Tuning an antibody Fv against acetyl-CoA synthetase

An arginine on a strand of the target, acetyl-CoA synthetase, sits among aromatic and acidic side chains of the starting antibody's heavy chain. The light chain meets mainly the target's loops. All structures and outcomes here come from computation, and none has been measured in an assay.

Target, possibly a single domain of the enzyme: MRPGTVISLVLKPRTDDKRWTAARSSAPVFVLMSGWRVDADGTAHASLRCAGTRGGSAKVTASAKAPDVAGAARVAFTLDIKVVPYPQEG

Starting design: VH: QVQLVQSGAEVKKPGASVKVSCKASGYTFTDYAMHWVRQAPGQGLEWMGWIFPEDGDTNYTQMFQGRVTMTRDTSISTAYMEVSRLRSDDTAVYYCARDIEEFTMNYSFDVWGKGTTVTVSS VL: QSALTQPPSASGSPGQSVTISCTGTSSDGGRLIDVSWYQQHPGKAPKLMIYEDSKRPSGVPDRFSGSKSGNTASLTVSGLQAEDEADYYCSSLNEETPLVFGGGTKLTVL

Numbering is sequential along each chain and follows no antibody scheme. Antibody residues are marked heavy or light, and each candidate is built from the best design so far, called the working design.

The first candidate, heavy Met105→Phe, is predicted to be a worse binder than the starting design. Both side chains at this CDR-H3 position lie against target Arg24, but heavy Trp50 loses its contact with that arginine. The rigid ring may fit these surroundings less easily than flexible methionine.

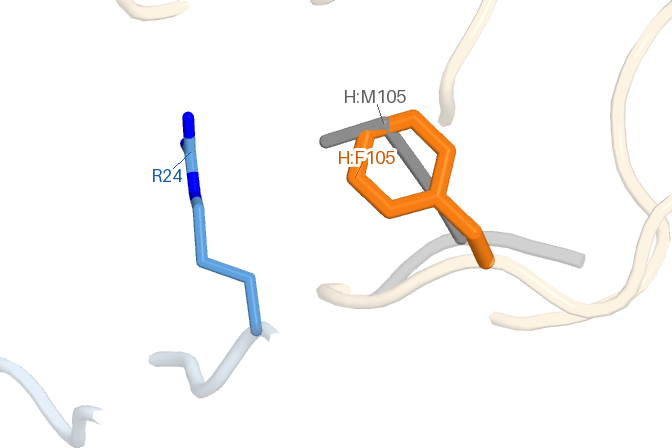
Heavy Met105→Phe, with the old side chain in gray, the new one in orange and target Arg24 in blue. Each close-up shows one of several predicted models, with close polar atoms joined by dashes; some don't hold up in repeat predictions, and the text doesn't count them.

Heavy Tyr107→Arg + light Glu52→Arg sharply lowers predicted binding. Beforehand, the CDR-H3 tyrosine rests on target Pro28 and the CDR-L2 glutamate grazes target Arg49. The candidate cannot be placed reliably on the target, so its contacts are unknown, although added positive charge plausibly suits this arginine-bearing surface poorly.

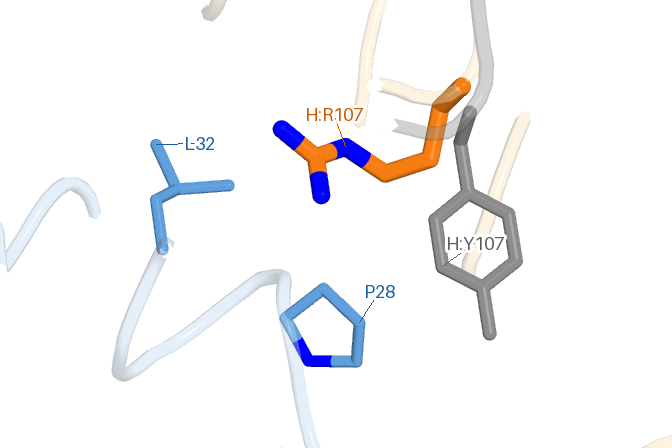
Heavy Tyr107→Arg with target Pro28 and Leu32.

With heavy Glu101→Asp, the antibody is expected to bind less avidly than the working design. This CDR-H3 glutamate lies against target Ser34 and hydrogen-bonds to the backbone of target Gly35. Aspartate keeps the charge but makes no stable contact, probably because it is one carbon shorter. A new hydrogen bond from light Arg31 to target Ala51 does not make up the difference.

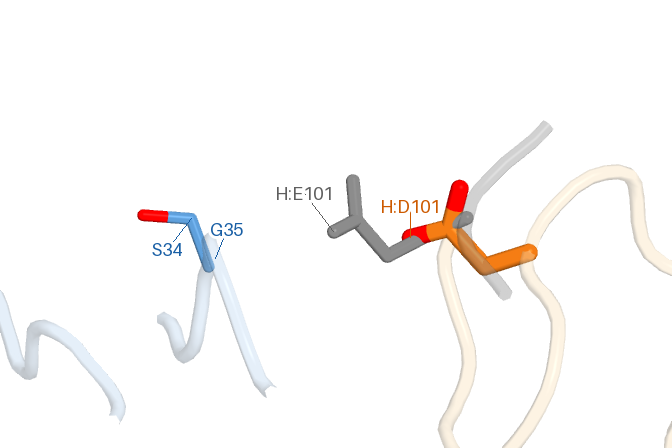
Heavy Glu101→Asp with target Ser34 and Gly35.

Given light Asp34→Asn, the model expects improved binding. This CDR-L1 position trades a salt bridge with target Arg49 for packing against target Leu32. Light Leu93 also gains contact with that leucine, and heavy Glu54 with target Ala72. A neutral amide is probably easier than a charge to bury beside a hydrophobic side chain. The candidate becomes the working design.

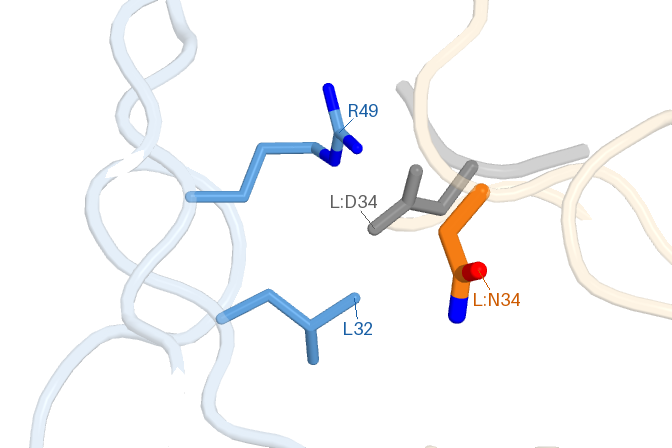
Light Asp34→Asn with target Leu32 and Arg49.

The candidate with light Arg31→Asp + light Ile33→Val is a better binder in the prediction, and both CDR-L1 substitutions are kept. Aspartate rests on target Thr53 as arginine did, while valine retains target Ala51 and adds target Val29. Either a snugger fit or less positive charge near the target's arginines could be responsible.

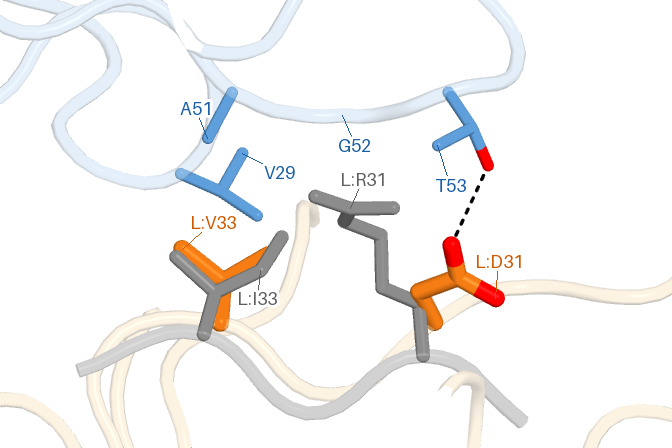
Light Arg31→Asp + light Ile33→Val with target Val29, Ala51 and Thr53.

Heavy Asn106→Tyr keeps computed binding about steady and is not adopted. Where the CDR-H3 asparagine only brushes target Leu32, tyrosine covers target Leu32, Met33 and Ser34, and light Glu52 gains a salt bridge to target Arg49. However, heavy Phe52 leaves target Arg24, and heavy Glu54 loses its hydrogen bond to target Ala73. Gains and losses appear to cancel.

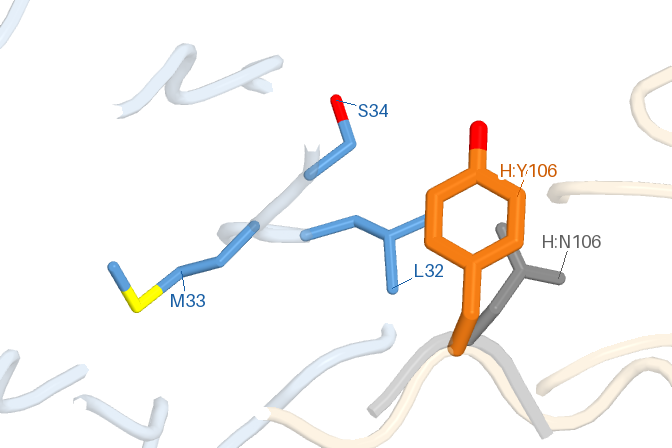
Heavy Asn106→Tyr with target Leu32, Met33 and Ser34.

An antibody with light Asp31→His is expected to bind about as avidly as the working design. Both residues lean on target Thr53, which suggests that this contact does not need a negative charge. Aspartate stays.

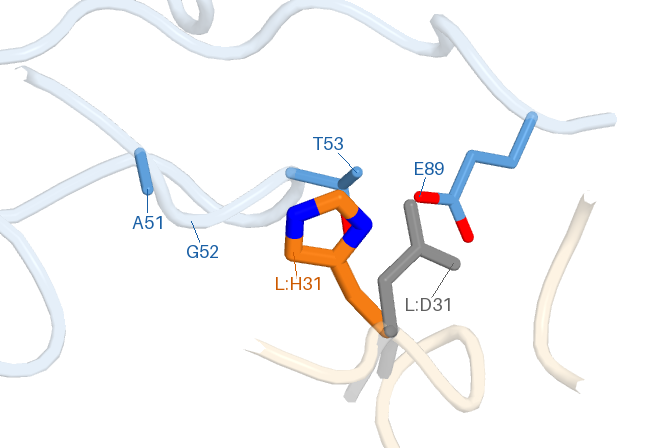
Light Asp31→His with target Ala51, Gly52 and Thr53.

For heavy Phe52→Val, the model expects essentially unaltered binding. The CDR-H2 ring touches target Ala22 and Arg24, whereas valine reaches only the arginine. A smaller hydrophobic side chain seems sufficient, but it brings no advantage and phenylalanine remains.

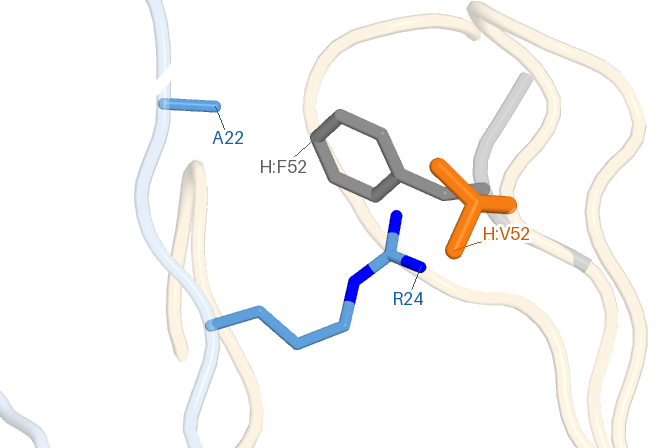
Heavy Phe52→Val with target Ala22 and Arg24.

Heavy Asp57→Glu + heavy Tyr107→Phe is predicted to give about as good a binder as the working design, which stands. Glutamate preserves the CDR-H2 salt bridge to target Arg24, and phenylalanine preserves the packing on target Pro28. The acid's exact length and the tyrosine's hydroxyl both seem to matter little.

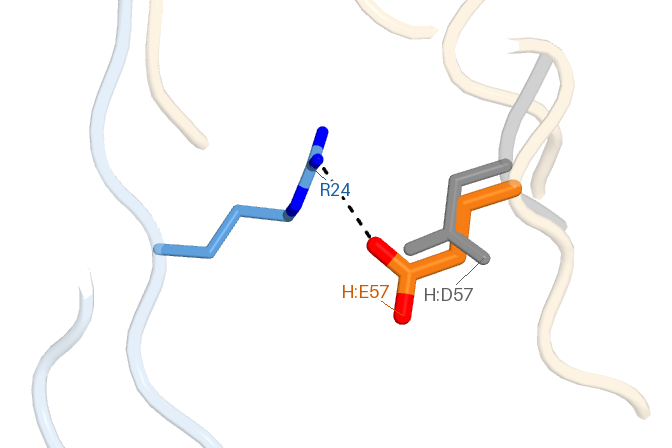
Heavy Asp57→Glu with target Arg24.

Heavy Asn106→Asp leaves modelled binding roughly level and is set aside. Amide and acid alike only skim target Leu32, so the new charge probably escapes burial.

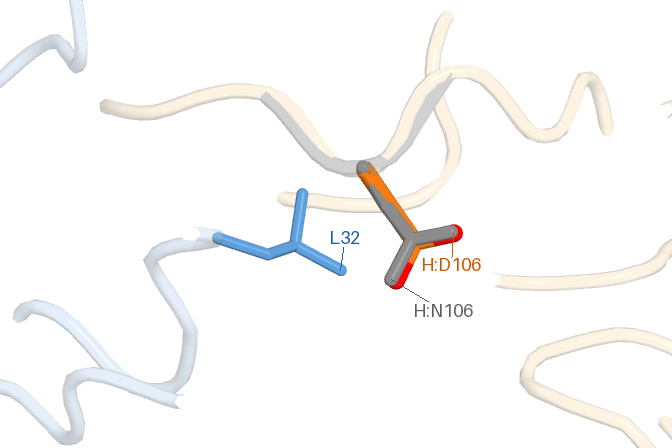
Heavy Asn106→Asp with target Leu32.

With heavy Tyr107→Val + light Asn94→Phe, the antibody is predicted to bind less avidly. Valine still meets target Pro28, and the CDR-L3 position stays at the fringe of target Val29. Elsewhere, light Pro98 loses target Pro28 and heavy Met105 loses target Arg24. A ring at heavy position 107 may support this neighbouring packing, though either substitution could be the cause.

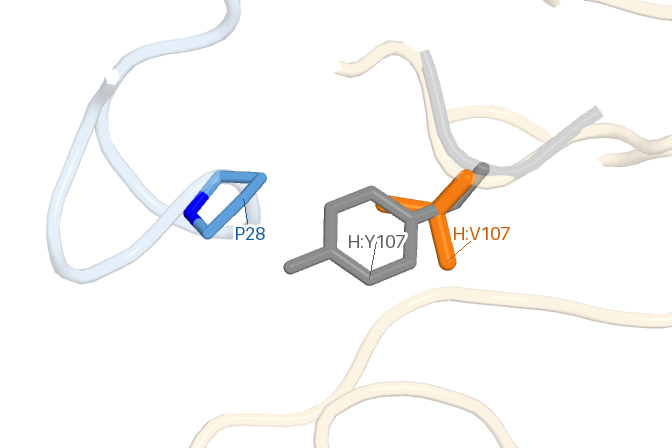
Heavy Tyr107→Val with target Pro28.

Given heavy Glu54→Arg + heavy Asp55→Val, the model expects greatly diminished binding. CDR-H2 gives up the glutamate's hydrogen bond to the backbone of target Ala73 and the aspartate's salt bridge to target Arg24. The new residues simply rest on target Thr21 and Ala73, respectively, and heavy Thr104 loses its hydrogen bond to target Ala23. Packing seems a poor replacement for these polar links.

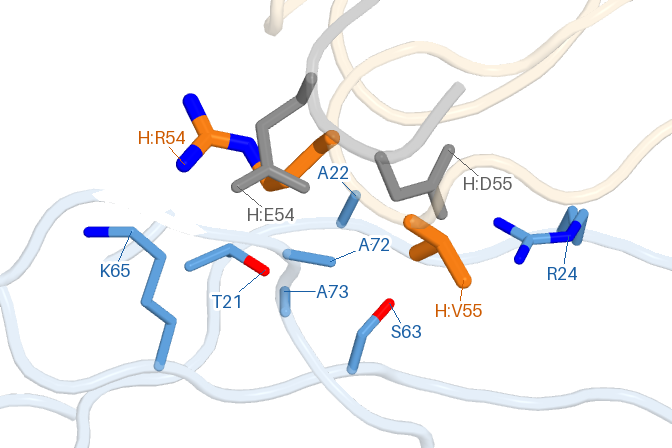
Heavy Glu54→Arg + heavy Asp55→Val with target Thr21, Arg24 and Ala73.

The heavy Phe103→Asn candidate is computed to be a better binder and becomes the working design. Either CDR-H3 residue sits against target Ala22 and Trp36 and forms a main-chain hydrogen bond with the backbone of target Ala23. The contacts do not explain why the smaller, polar side chain fares better.

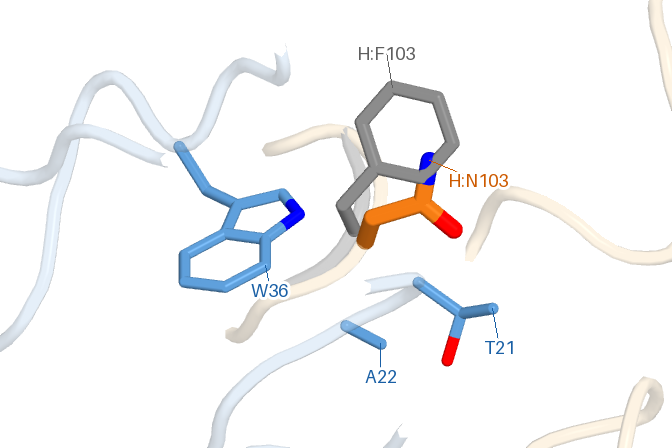
Heavy Phe103→Asn with target Thr21, Ala22 and Trp36.

Heavy Met105→Phe + heavy Asn106→Gly + light Asn94→Glu raises predicted binding, and all three are carried forward. Phenylalanine keeps the contact with target Arg24, while glycine and glutamate remain at the margins of target Leu32 and Val29. Light Leu93 gains packing on target Leu32, but heavy Trp50 and Phe52 leave the arginine and heavy Glu54 leaves target Ala72. The same phenylalanine was unfavorable alone in the starting design, so its value may depend on context. Glycine might let the loop accommodate the ring, but no single substitution can be credited.

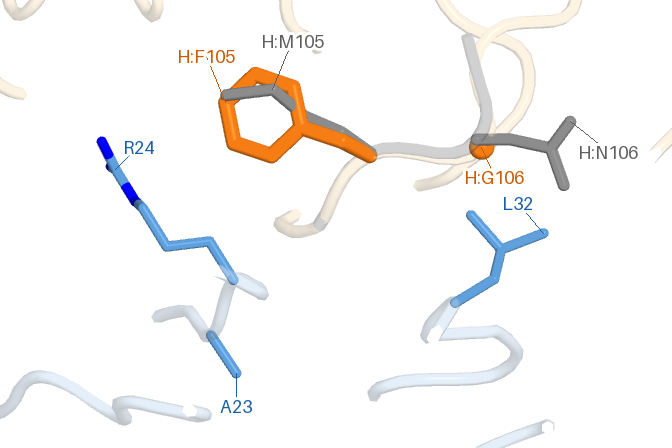
Heavy Met105→Phe + heavy Asn106→Gly with target Ala23, Arg24 and Leu32.

An antibody with heavy Thr104→Trp is expected to bind far less avidly than the working design. This CDR-H3 threonine hydrogen-bonds to the backbone of target Ala23 while nestling against target Met33 and Trp36. Tryptophan keeps the packing and adds target Ser34, but loses the bond. Heavy Glu101 also lets go of target Ser34 and Gly35, probably crowded out by the large ring.

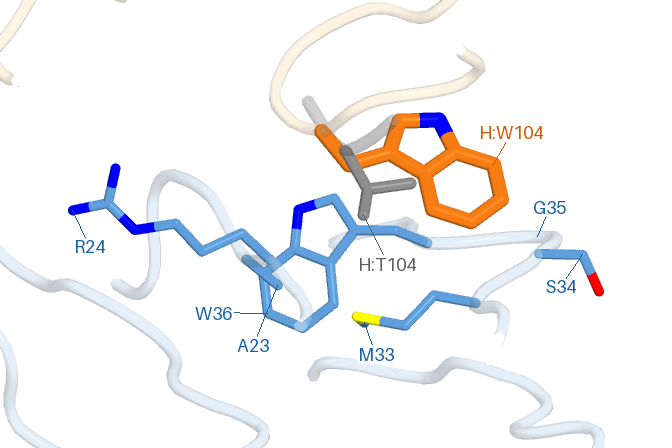
Heavy Thr104→Trp with target Ala23, Met33, Ser34 and Trp36.

For heavy Thr104→Tyr + light Asp31→Glu + light Asn34→His, the model expects diminished binding. Tyrosine bonds to the backbone of target Gly35 in place of Ala23, and heavy Glu101 again loses its contacts. Light Glu31 loosens from target Thr53, light His34 keeps target Leu32, and light Asp28 loses a hydrogen bond to target Arg54. Heavy Glu54 gains contacts with target Ala72 and Ala73. Bulk at heavy position 104 is again a likely problem, though the light substitutions may contribute.

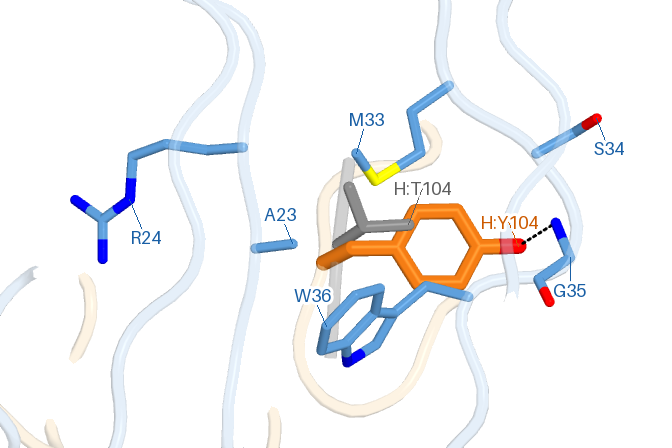
Heavy Thr104→Tyr with target Ala23, Ser34, Gly35 and Trp36.

The candidate with heavy Phe105→Pro + light Asn34→Asp is predicted to be a far worse binder. Proline makes only glancing contact with target Arg24, although heavy Phe52 returns to it. Aspartate puts a charge against target Leu32, and light Asp28 loses its bond to target Arg54. Lost packing, a constrained loop and a buried charge could each play a part.

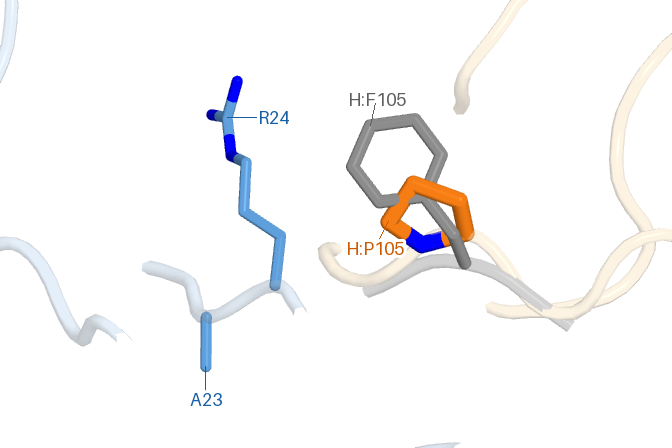
Heavy Phe105→Pro with target Ala23 and Arg24.

The best design overall carries heavy Phe103→Asn + Met105→Phe + Asn106→Gly and light Arg31→Asp + Ile33→Val + Asp34→Asn + Asn94→Glu. It is predicted to bind far better than the start, and its interface is modelled with confidence.

Final design: VH: QVQLVQSGAEVKKPGASVKVSCKASGYTFTDYAMHWVRQAPGQGLEWMGWIFPEDGDTNYTQMFQGRVTMTRDTSISTAYMEVSRLRSDDTAVYYCARDIEENTFGYSFDVWGKGTTVTVSS VL: QSALTQPPSASGSPGQSVTISCTGTSSDGGDLVNVSWYQQHPGKAPKLMIYEDSKRPSGVPDRFSGSKSGNTASLTVSGLQAEDEADYYCSSLEEETPLVFGGGTKLTVL

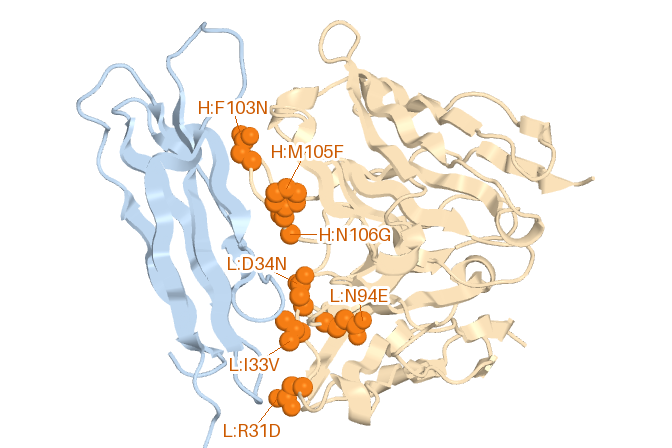
The final complex, with the target in pale blue, the antibody in pale orange and the substituted side chains as orange spheres.

Against this target, the predictions favor surrounding target Arg24 with acids at heavy positions 55 and 57 and a sizeable hydrophobic side chain at heavy 105. They favor heavy Glu101 for its reach to the target backbone, compact heavy Thr104 for its hydrogen bond, asparagine over phenylalanine at heavy 103, and an aromatic ring at heavy 107 against target Pro28. Around target Val29 and Leu32, they prefer uncharged partners such as light Val33, Asn34 and Leu93. Heavy 52, heavy 106 and light 31 tolerate some variety.

The predictions argue against shortening heavy Glu101 or placing a large ring at heavy 104, and against an acid at light 34. On the evidence of combined substitutions, they also discourage proline at heavy 105, stripping acids from CDR-H2, and adding arginines that face this site.